# Recognition of CbpM by a helical minibinder

The target was the chaperone modulatory protein CbpM of Gammaproteobacteria. Its binding site ran from a short loop along an extended helix, where a strip of nonpolar side chains was bordered by charged and amide groups.

Target sequence: MNDKYATYLSFSELCQQTGVAENTVVEIIEQGIVNPVGASPGEWLFSPEMLILTKKAVRLHRDLDVNWPGIALAIELLNEVEQLREQNRYLQRRLNRFVDL

Starting binder, 71 residues: MSERERKLLGLLEAQIRFNTALRDAKLQFIKNFVEGQKDGPKAVEAAKRQKKSSKAGLERIFRRTVDAILA

Backbone model:
Amino acid sequence: MNDKYATYLSFSELCQQTGVAENTVVEIIEQGIVNPVGASPGEWLFSPEMLILTKKAVRLHRDLDVNWPGIALAIELLNEVEQLREQNRYLQRRLNRFVDL
Amino acid sequence: MSERERKLLGLLEAQIRFNTALRDAKLQFIKNFVEGQKDGPKAVEAAKRQKKSSKAGLERIFRRTVDAILA
Repeated sequence: MNDKYATYLSFSELCQQTGVAENTVVEIIEQGIVNPVGASPGEWLFSPEMLILTKKAVRLHRDLDVNWPGIALAIELLNEVEQLREQNRYLQRRLNRFVDL
Repeated sequence: MSERERKLLGLLEAQIRFNTALRDAKLQFIKNFVEGQKDGPKAVEAAKRQKKSSKAGLERIFRRTVDAILA
């Protein structure tokens, strides 16, 4: 049996593994922080990456004492920061090879 | 070092400087935004506008630097 989503979690499995209340997960989805596959809660499937992002969102919400729209913005900005860090690592390697560093 | 190699090094350095400045601006916006978040939804929208404006300014500086290198 081929299962494209063999590593994906159902909504209940996500809540069990994260310890996060269902209404909190729904709010994280409503803010666009996590976007599961599926049209409705009963059909939602969450990738391992989405599990990690859910935990990050909850941790930030707890640690920063910031409402969910603010967490969504903070996560967006932090992702952009990480992308810039990754690009700089790549560019620095190119520069180092060029000047034999 | 050839002229082509000098231009390539300059472009790599310019890109790194731009990325660093943009990263630092985004981190500063996050810090300021978190500290001001308690002012409600309008503060969130103001922060989004300020982030967009600052990015545009950095992009203009970067573009002028690249044009000077390629001239």

All structures and binding outcomes here were computed, with no affinity measurements behind them. Each variant was made from the working design, the best binder up to that point, and compared with it. Mutations were always in the binder, and every residue cited with a number of 64 or above belongs to the target.

## 1. Leu27 to Glu

Leu27, on the binder's first helix, rested against target Val81. The predicted affinity of the Glu variant came out behind that of the working design. No reliable pose emerged, but a carboxylate is costly to strip of water and probably made a poor partner for valine.

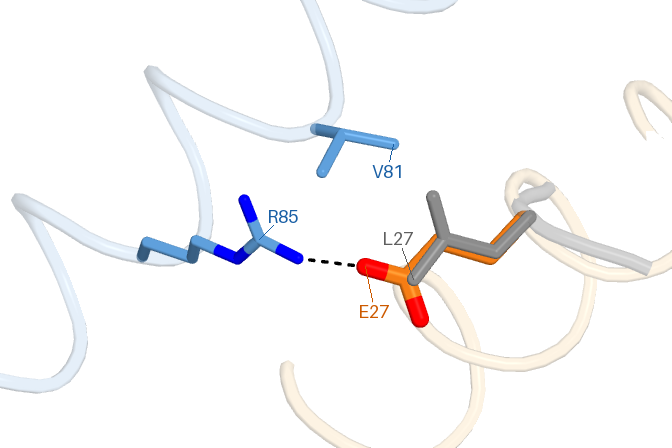
Leu27 to Glu near target Val81 and Arg85, with the old side chain gray, the new one orange and target residues blue. The close-ups each come from a single predicted structure, whose polar contacts are dashed; the text counts only contacts that most of the models share.

## 2. Ile16 to Val and Ile30 to Trp

Ile16 touched target Leu91, while Ile30 lay against Leu77 and Leu78. The variant was predicted to lose affinity, and its placement was uncertain. Valine may have left a gap, or tryptophan may have crowded the leucines; the two effects could not be separated.

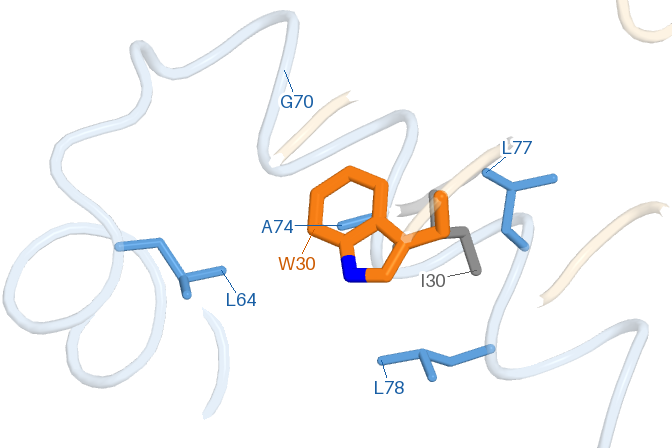
Ile30 to Trp, with target Leu64, Ala74, Leu77 and Leu78.

## 3. Glu13 to Tyr and Gln37 to Tyr

Glu13 leaned on target Leu95, whereas Gln37, far along the same helix, had no regular partner. In the model, the binder bearing both tyrosines held the target less well than the working design. There was no dependable structure to explain why.

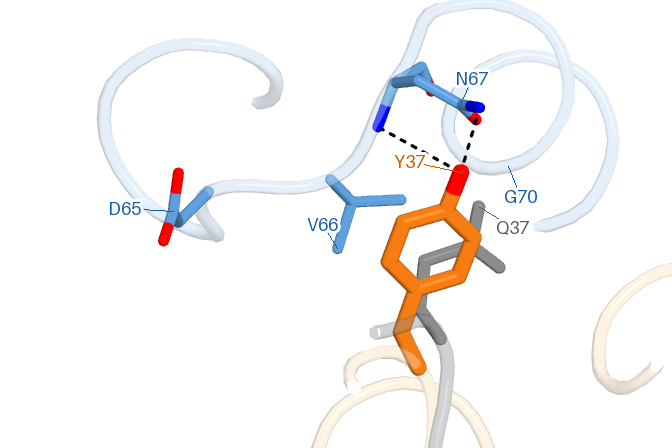
Gln37 to Tyr, with target Asp65, Val66, Asn67 and Gly70.

## 4. Asn19 to Asp and Lys26 to Arg

Asn19 touched target Leu84 and formed hydrogen bonds with Gln87 and Asn88. Lys26 lay across Val81 and Leu84 and made a salt bridge with Glu80. Adding the two mutations was expected to weaken binding. The complex could not be modelled with confidence. Arginine preserved the positive charge, which made the new charge at position 19 the likelier cause.

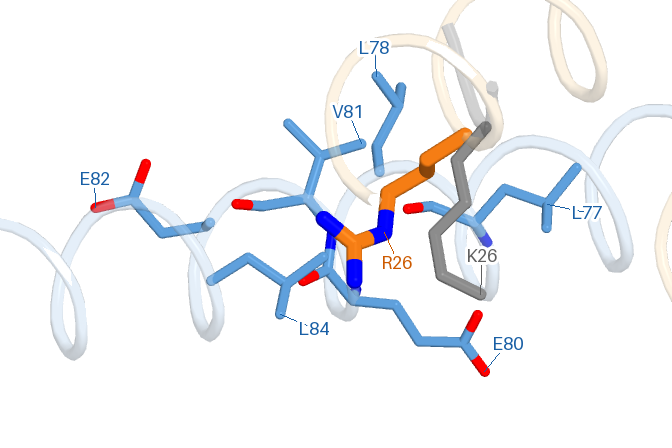
Lys26 to Arg, superimposed on the working design's pose, with target Leu77, Glu80, Val81 and Leu84.

## 5. Asn19 to Asp

Here Asn19, the partner of target Gln87 and Asn88, was mutated alone. When the binder carried Asp, its computed affinity fell, again without a trustworthy pose. This mutation was therefore enough to cause a loss, and the effect of Arg26 remained unknown. Aspartate has nearly the shape of asparagine but cannot donate a side-chain hydrogen bond, which the target's amides probably required.

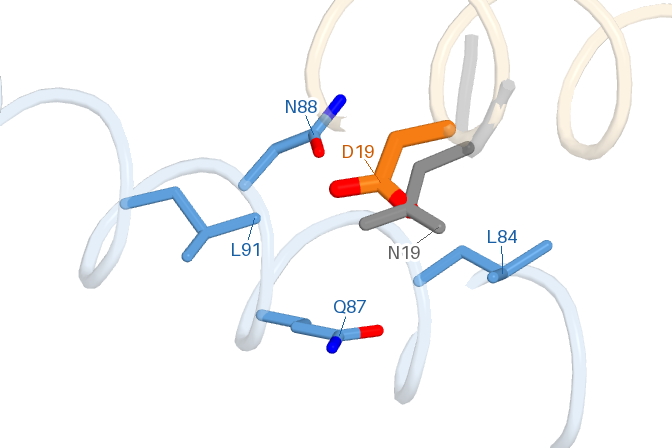
Asn19 to Asp, superimposed on the working design's pose, with target Leu84, Gln87, Asn88 and Leu91.

## 6. Phe29 to Thr

Phe29, on the first helix, made no lasting contact with the target. Its replacement was a predicted gain for binding. Thr29 settled against target Leu77, suggesting that a compact side chain fitted this edge of the interface better than a ring. The variant became the working design.

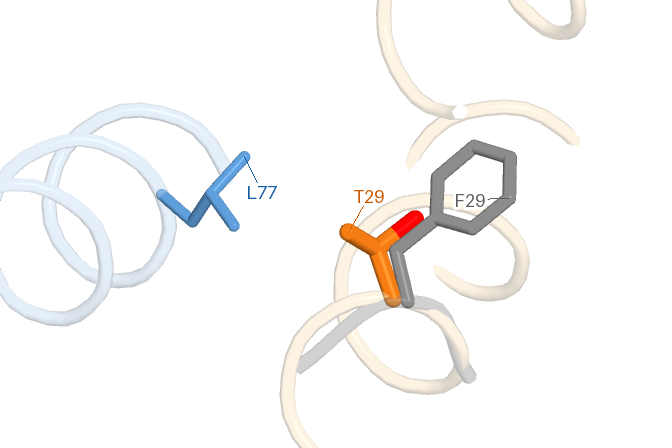
Phe29 to Thr, with target Leu77.

## 7. Leu12 to Phe and Ile16 to Leu

In the working design, Leu12 sat among target Arg94, Leu95 and Phe98, and Ile16 met Leu91 and Gln92. Set against that design, the variant came out behind in predicted affinity. Phe12 no longer touched Phe98, while Leu16 kept Leu91 and exchanged Gln92 for Asn88 and Leu95. Both positions stayed nonpolar, so shape was the probable difficulty.

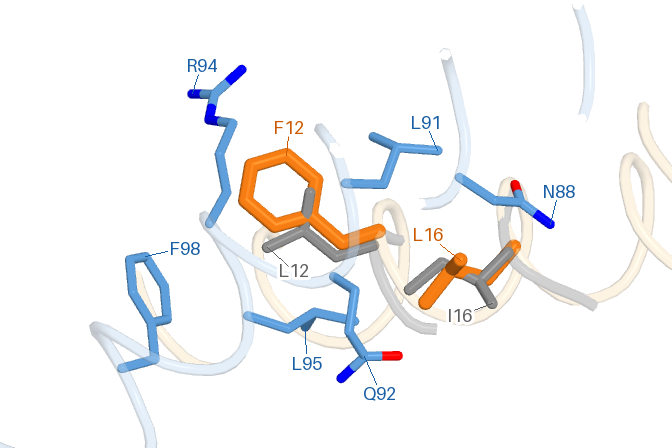
Leu12 to Phe and Ile16 to Leu, with target Asn88, Leu91, Gln92, Arg94, Leu95 and Phe98.

## 8. Ala47 to Trp

Ala47, on the second helix, only grazed target Leu73. The Trp variant was predicted to lose a great deal of affinity, and no clear binding arrangement was found. The large indole may have lacked room, either against the target or between the binder's own helices.

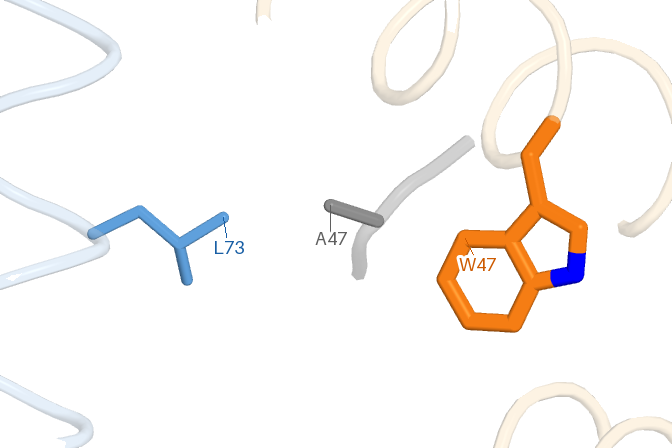
Ala47 to Trp, superimposed on the working design's pose, with target Leu73.

## 9. Glu5 to Gly and Phe33 to Gln

These residues lay at opposite ends of the interface, Glu5 against target Phe98 and Phe33 against Val66 and Gly70. The binder bearing both mutations was modelled as sticking far less well than the working design. It also changed pose, apparently turning end for end: Gln33 met Phe98, and Gly5 brushed Leu64 and Val66. Glycine may have loosened the helix, or glutamine may have removed a nonpolar anchor.

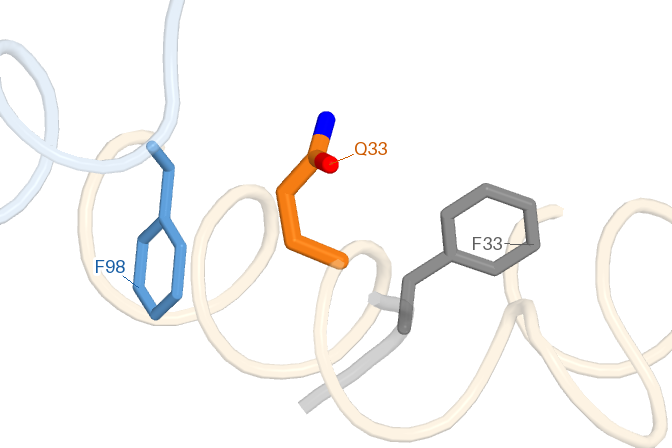
Phe33 to Gln, with target Phe98 and the working design superimposed on the variant's pose.

## 10. Leu12 to Met and Gln15 to Val

Leu12 occupied the patch formed by target Arg94, Leu95 and Phe98, and Gln15 lay along Leu91. Together the mutations were expected to make binding much weaker. The pose was too uncertain to assign contacts. Methionine's flexibility could have contributed, as could valine's short reach and low preference for helices.

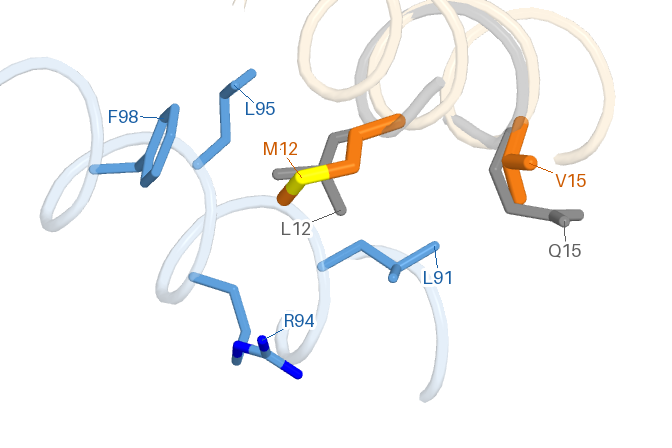
Leu12 to Met and Gln15 to Val, with target Leu91, Arg94, Leu95 and Phe98.

## 11. Ile16 to Val and Arg23 to Glu

Ile16 contacted target Leu91 and Gln92. Arg23 covered Val81 and Leu84, with its positive charge close to that of Arg85. With both replaced, the binder's computed affinity fell. Glu23 gained a salt bridge to Arg85 but left Leu84, and Val16 retained only Leu91. The lost packing may have outweighed the new ion pair.

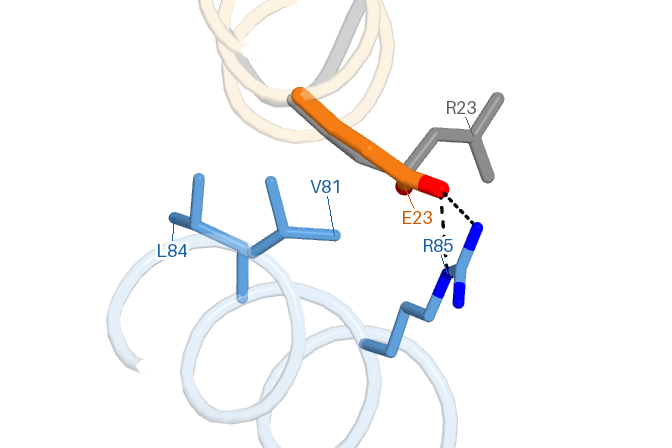
Arg23 to Glu, with target Val81, Leu84 and Arg85.

## 12. Arg23 to Ser and Lys26 to Glu

Both residues lay over target Val81 and Leu84, and Lys26 also reached Leu77 and paired with Glu80. The mutations amounted to a large predicted loss for binding, with no well-defined pose. Repulsion between Glu26 and target Glu80 was a plausible cause, although a contribution from Ser23 could not be excluded.

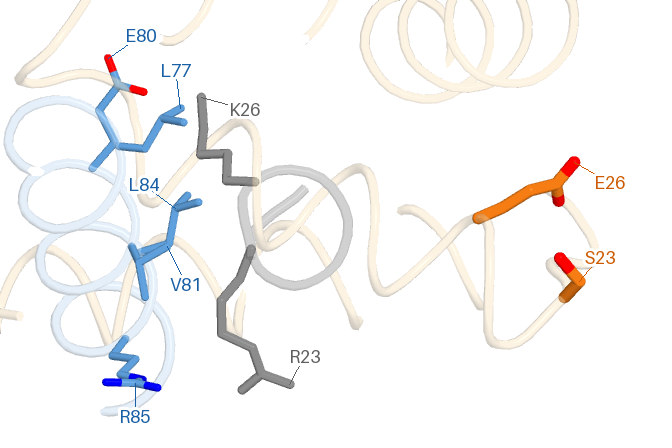
Arg23 to Ser and Lys26 to Glu, superimposed on the working design's pose, with target Glu80, Val81, Leu84 and Arg85.

## 13. Leu9 to Ile and Lys48 to Met

Leu9 touched target Leu95, and Lys48 reached from the second helix to Leu73. The variant's modelled affinity came out far behind that of the working design. Both new side chains could in principle pack against leucine, and without a reliable structure the loss went unexplained.

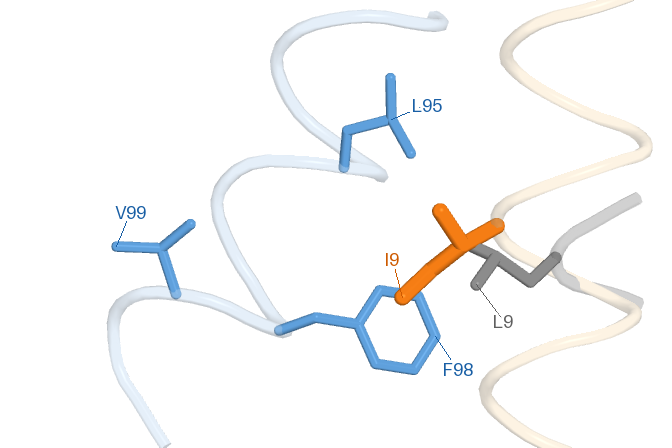
Leu9 to Ile, with target Leu95, Phe98 and Val99.

## 14. Arg23 to Ala

Arg23, lying over target Val81 and Leu84 and near Arg85, was now mutated alone. The variant was predicted to gain affinity. Alanine kept both nonpolar contacts, unlike glutamate, and probably relieved repulsion from Arg85. Elsewhere, Ile16 gained contact with Asn88, Phe33 traded Val66 for Leu73 and Ala74, and Val34 left Leu64. Ala23 was carried forward.

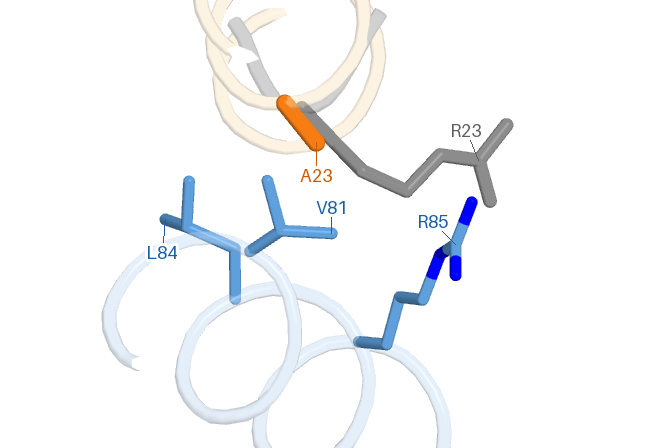
Arg23 to Ala, with target Val81, Leu84 and Arg85.

## 15. Leu8 to Glu and Pro41 to Asp

Leu8 rested on target Phe98, while Pro41, early in the second helix, had no consistent contact. The binder bearing both acids was predicted to hold the target better than the working design. Glu8 still met Phe98, and Asp41 lightly touched Asn67 and Pro69. These contacts explained little, though Glu8 may have been attracted to nearby Arg94, and aspartate often stabilizes the start of a helix. Both mutations were kept.

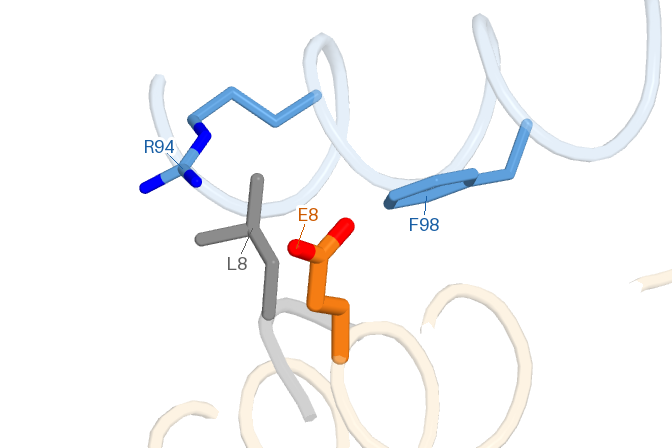
Leu8 to Glu, with target Arg94 and Phe98.

## 16. Asn19 to Gln and Ile30 to Met

Asn19 was hydrogen-bonded to target Gln87 and Asn88, and Ile30 nestled among Ala74, Leu77 and Leu78. Introducing the longer side chains was expected to weaken binding greatly. Gln19 kept the bond to Asn88 but lost Gln87, Met30 lost Leu77, and Ile16 drew away from Asn88. Similar chemistry apparently could not make up for altered geometry at one or both positions.

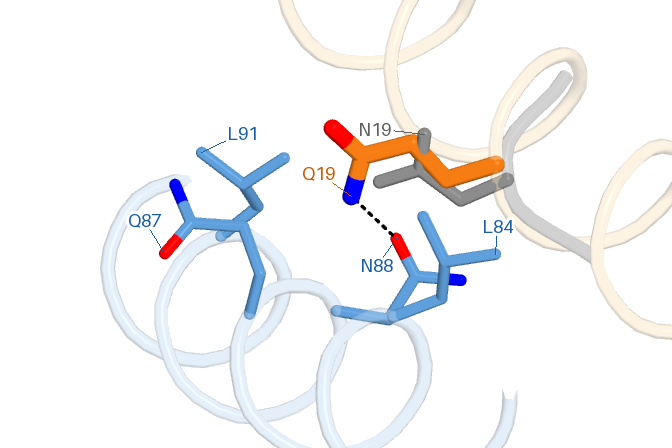
Asn19 to Gln, with target Leu84, Gln87, Asn88 and Leu91.

## 17. Phe33 to Leu and Gln37 to Arg

Phe33 now touched target Val66, Gly70, Leu73 and Ala74, and Gln37 still lacked a stable partner. When the binder carried Leu and Arg here, its predicted affinity rose sharply. Leu33 kept only Val66 and Gly70, but Arg37 lay against Asp65 and Val66 and formed a salt bridge with Asp65. That hold on the loop was a likely source of the gain, although neither mutation was tested alone. Both were retained.

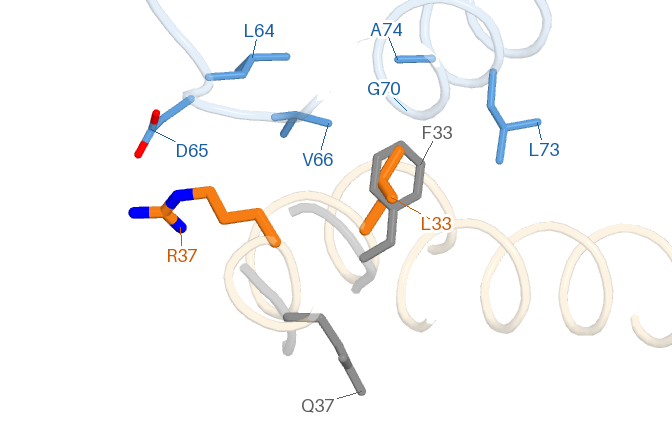
Phe33 to Leu and Gln37 to Arg, with target Asp65, Val66, Gly70, Leu73 and Ala74.

## The final design and the preferences of CbpM

Variant 17 was the best design overall and was predicted to bind far better than the starting binder. It combined Leu8 to Glu, Arg23 to Ala, Phe29 to Thr, Phe33 to Leu, Gln37 to Arg and Pro41 to Asp. In its confidently modelled interface, Glu8 also formed a salt bridge with target Arg94, and Asp41 a hydrogen bond with Asn67.

Final sequence: MSERERKELGLLEAQIRFNTALADAKLQTIKNLVEGRKDGDKAVEAAKRQKKSSKAGLERIFRRTVDAILA

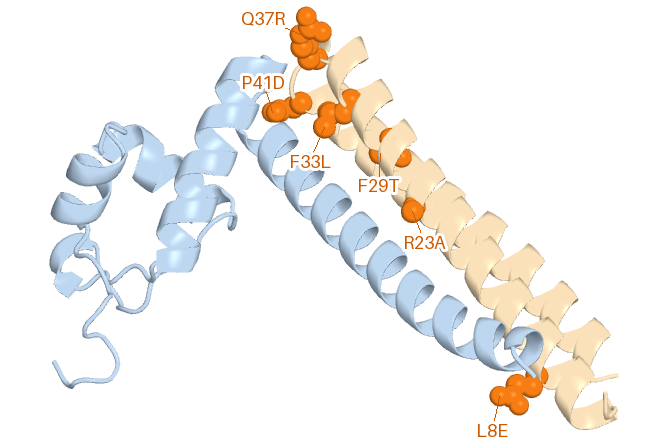
The final complex, with the target pale blue, the binder pale orange and side chains that differ from the start as orange spheres.

The predictions favored a long helix with closely fitted aliphatic side chains. Binder Leu9, Leu12 and Ile16 covered target Leu91, Leu95 and Phe98, while Leu27, Ile30 and Leu33 followed the surface from Val81 back to Val66. Between these groups, Asn19 supplied a short, neutral amide for Gln87 and Asn88. Small residues suited positions 23, 29 and 47.

Along the margins, the favored design matched opposite charges: binder Glu8 with target Arg94, Lys26 with Glu80, Arg37 with Asp65, and Lys51 with Glu76 and Glu80.

The predictions argued directly against an acid at position 19 or 27, arginine at 23 and a bulky ring at 29 or 47. Less certainly, because the mutations came in pairs, they also discouraged reversing the charge of Lys26, making position 33 polar, lengthening Asn19, and reshaping Leu9, Leu12, Ile16 or Ile30, even with another nonpolar residue.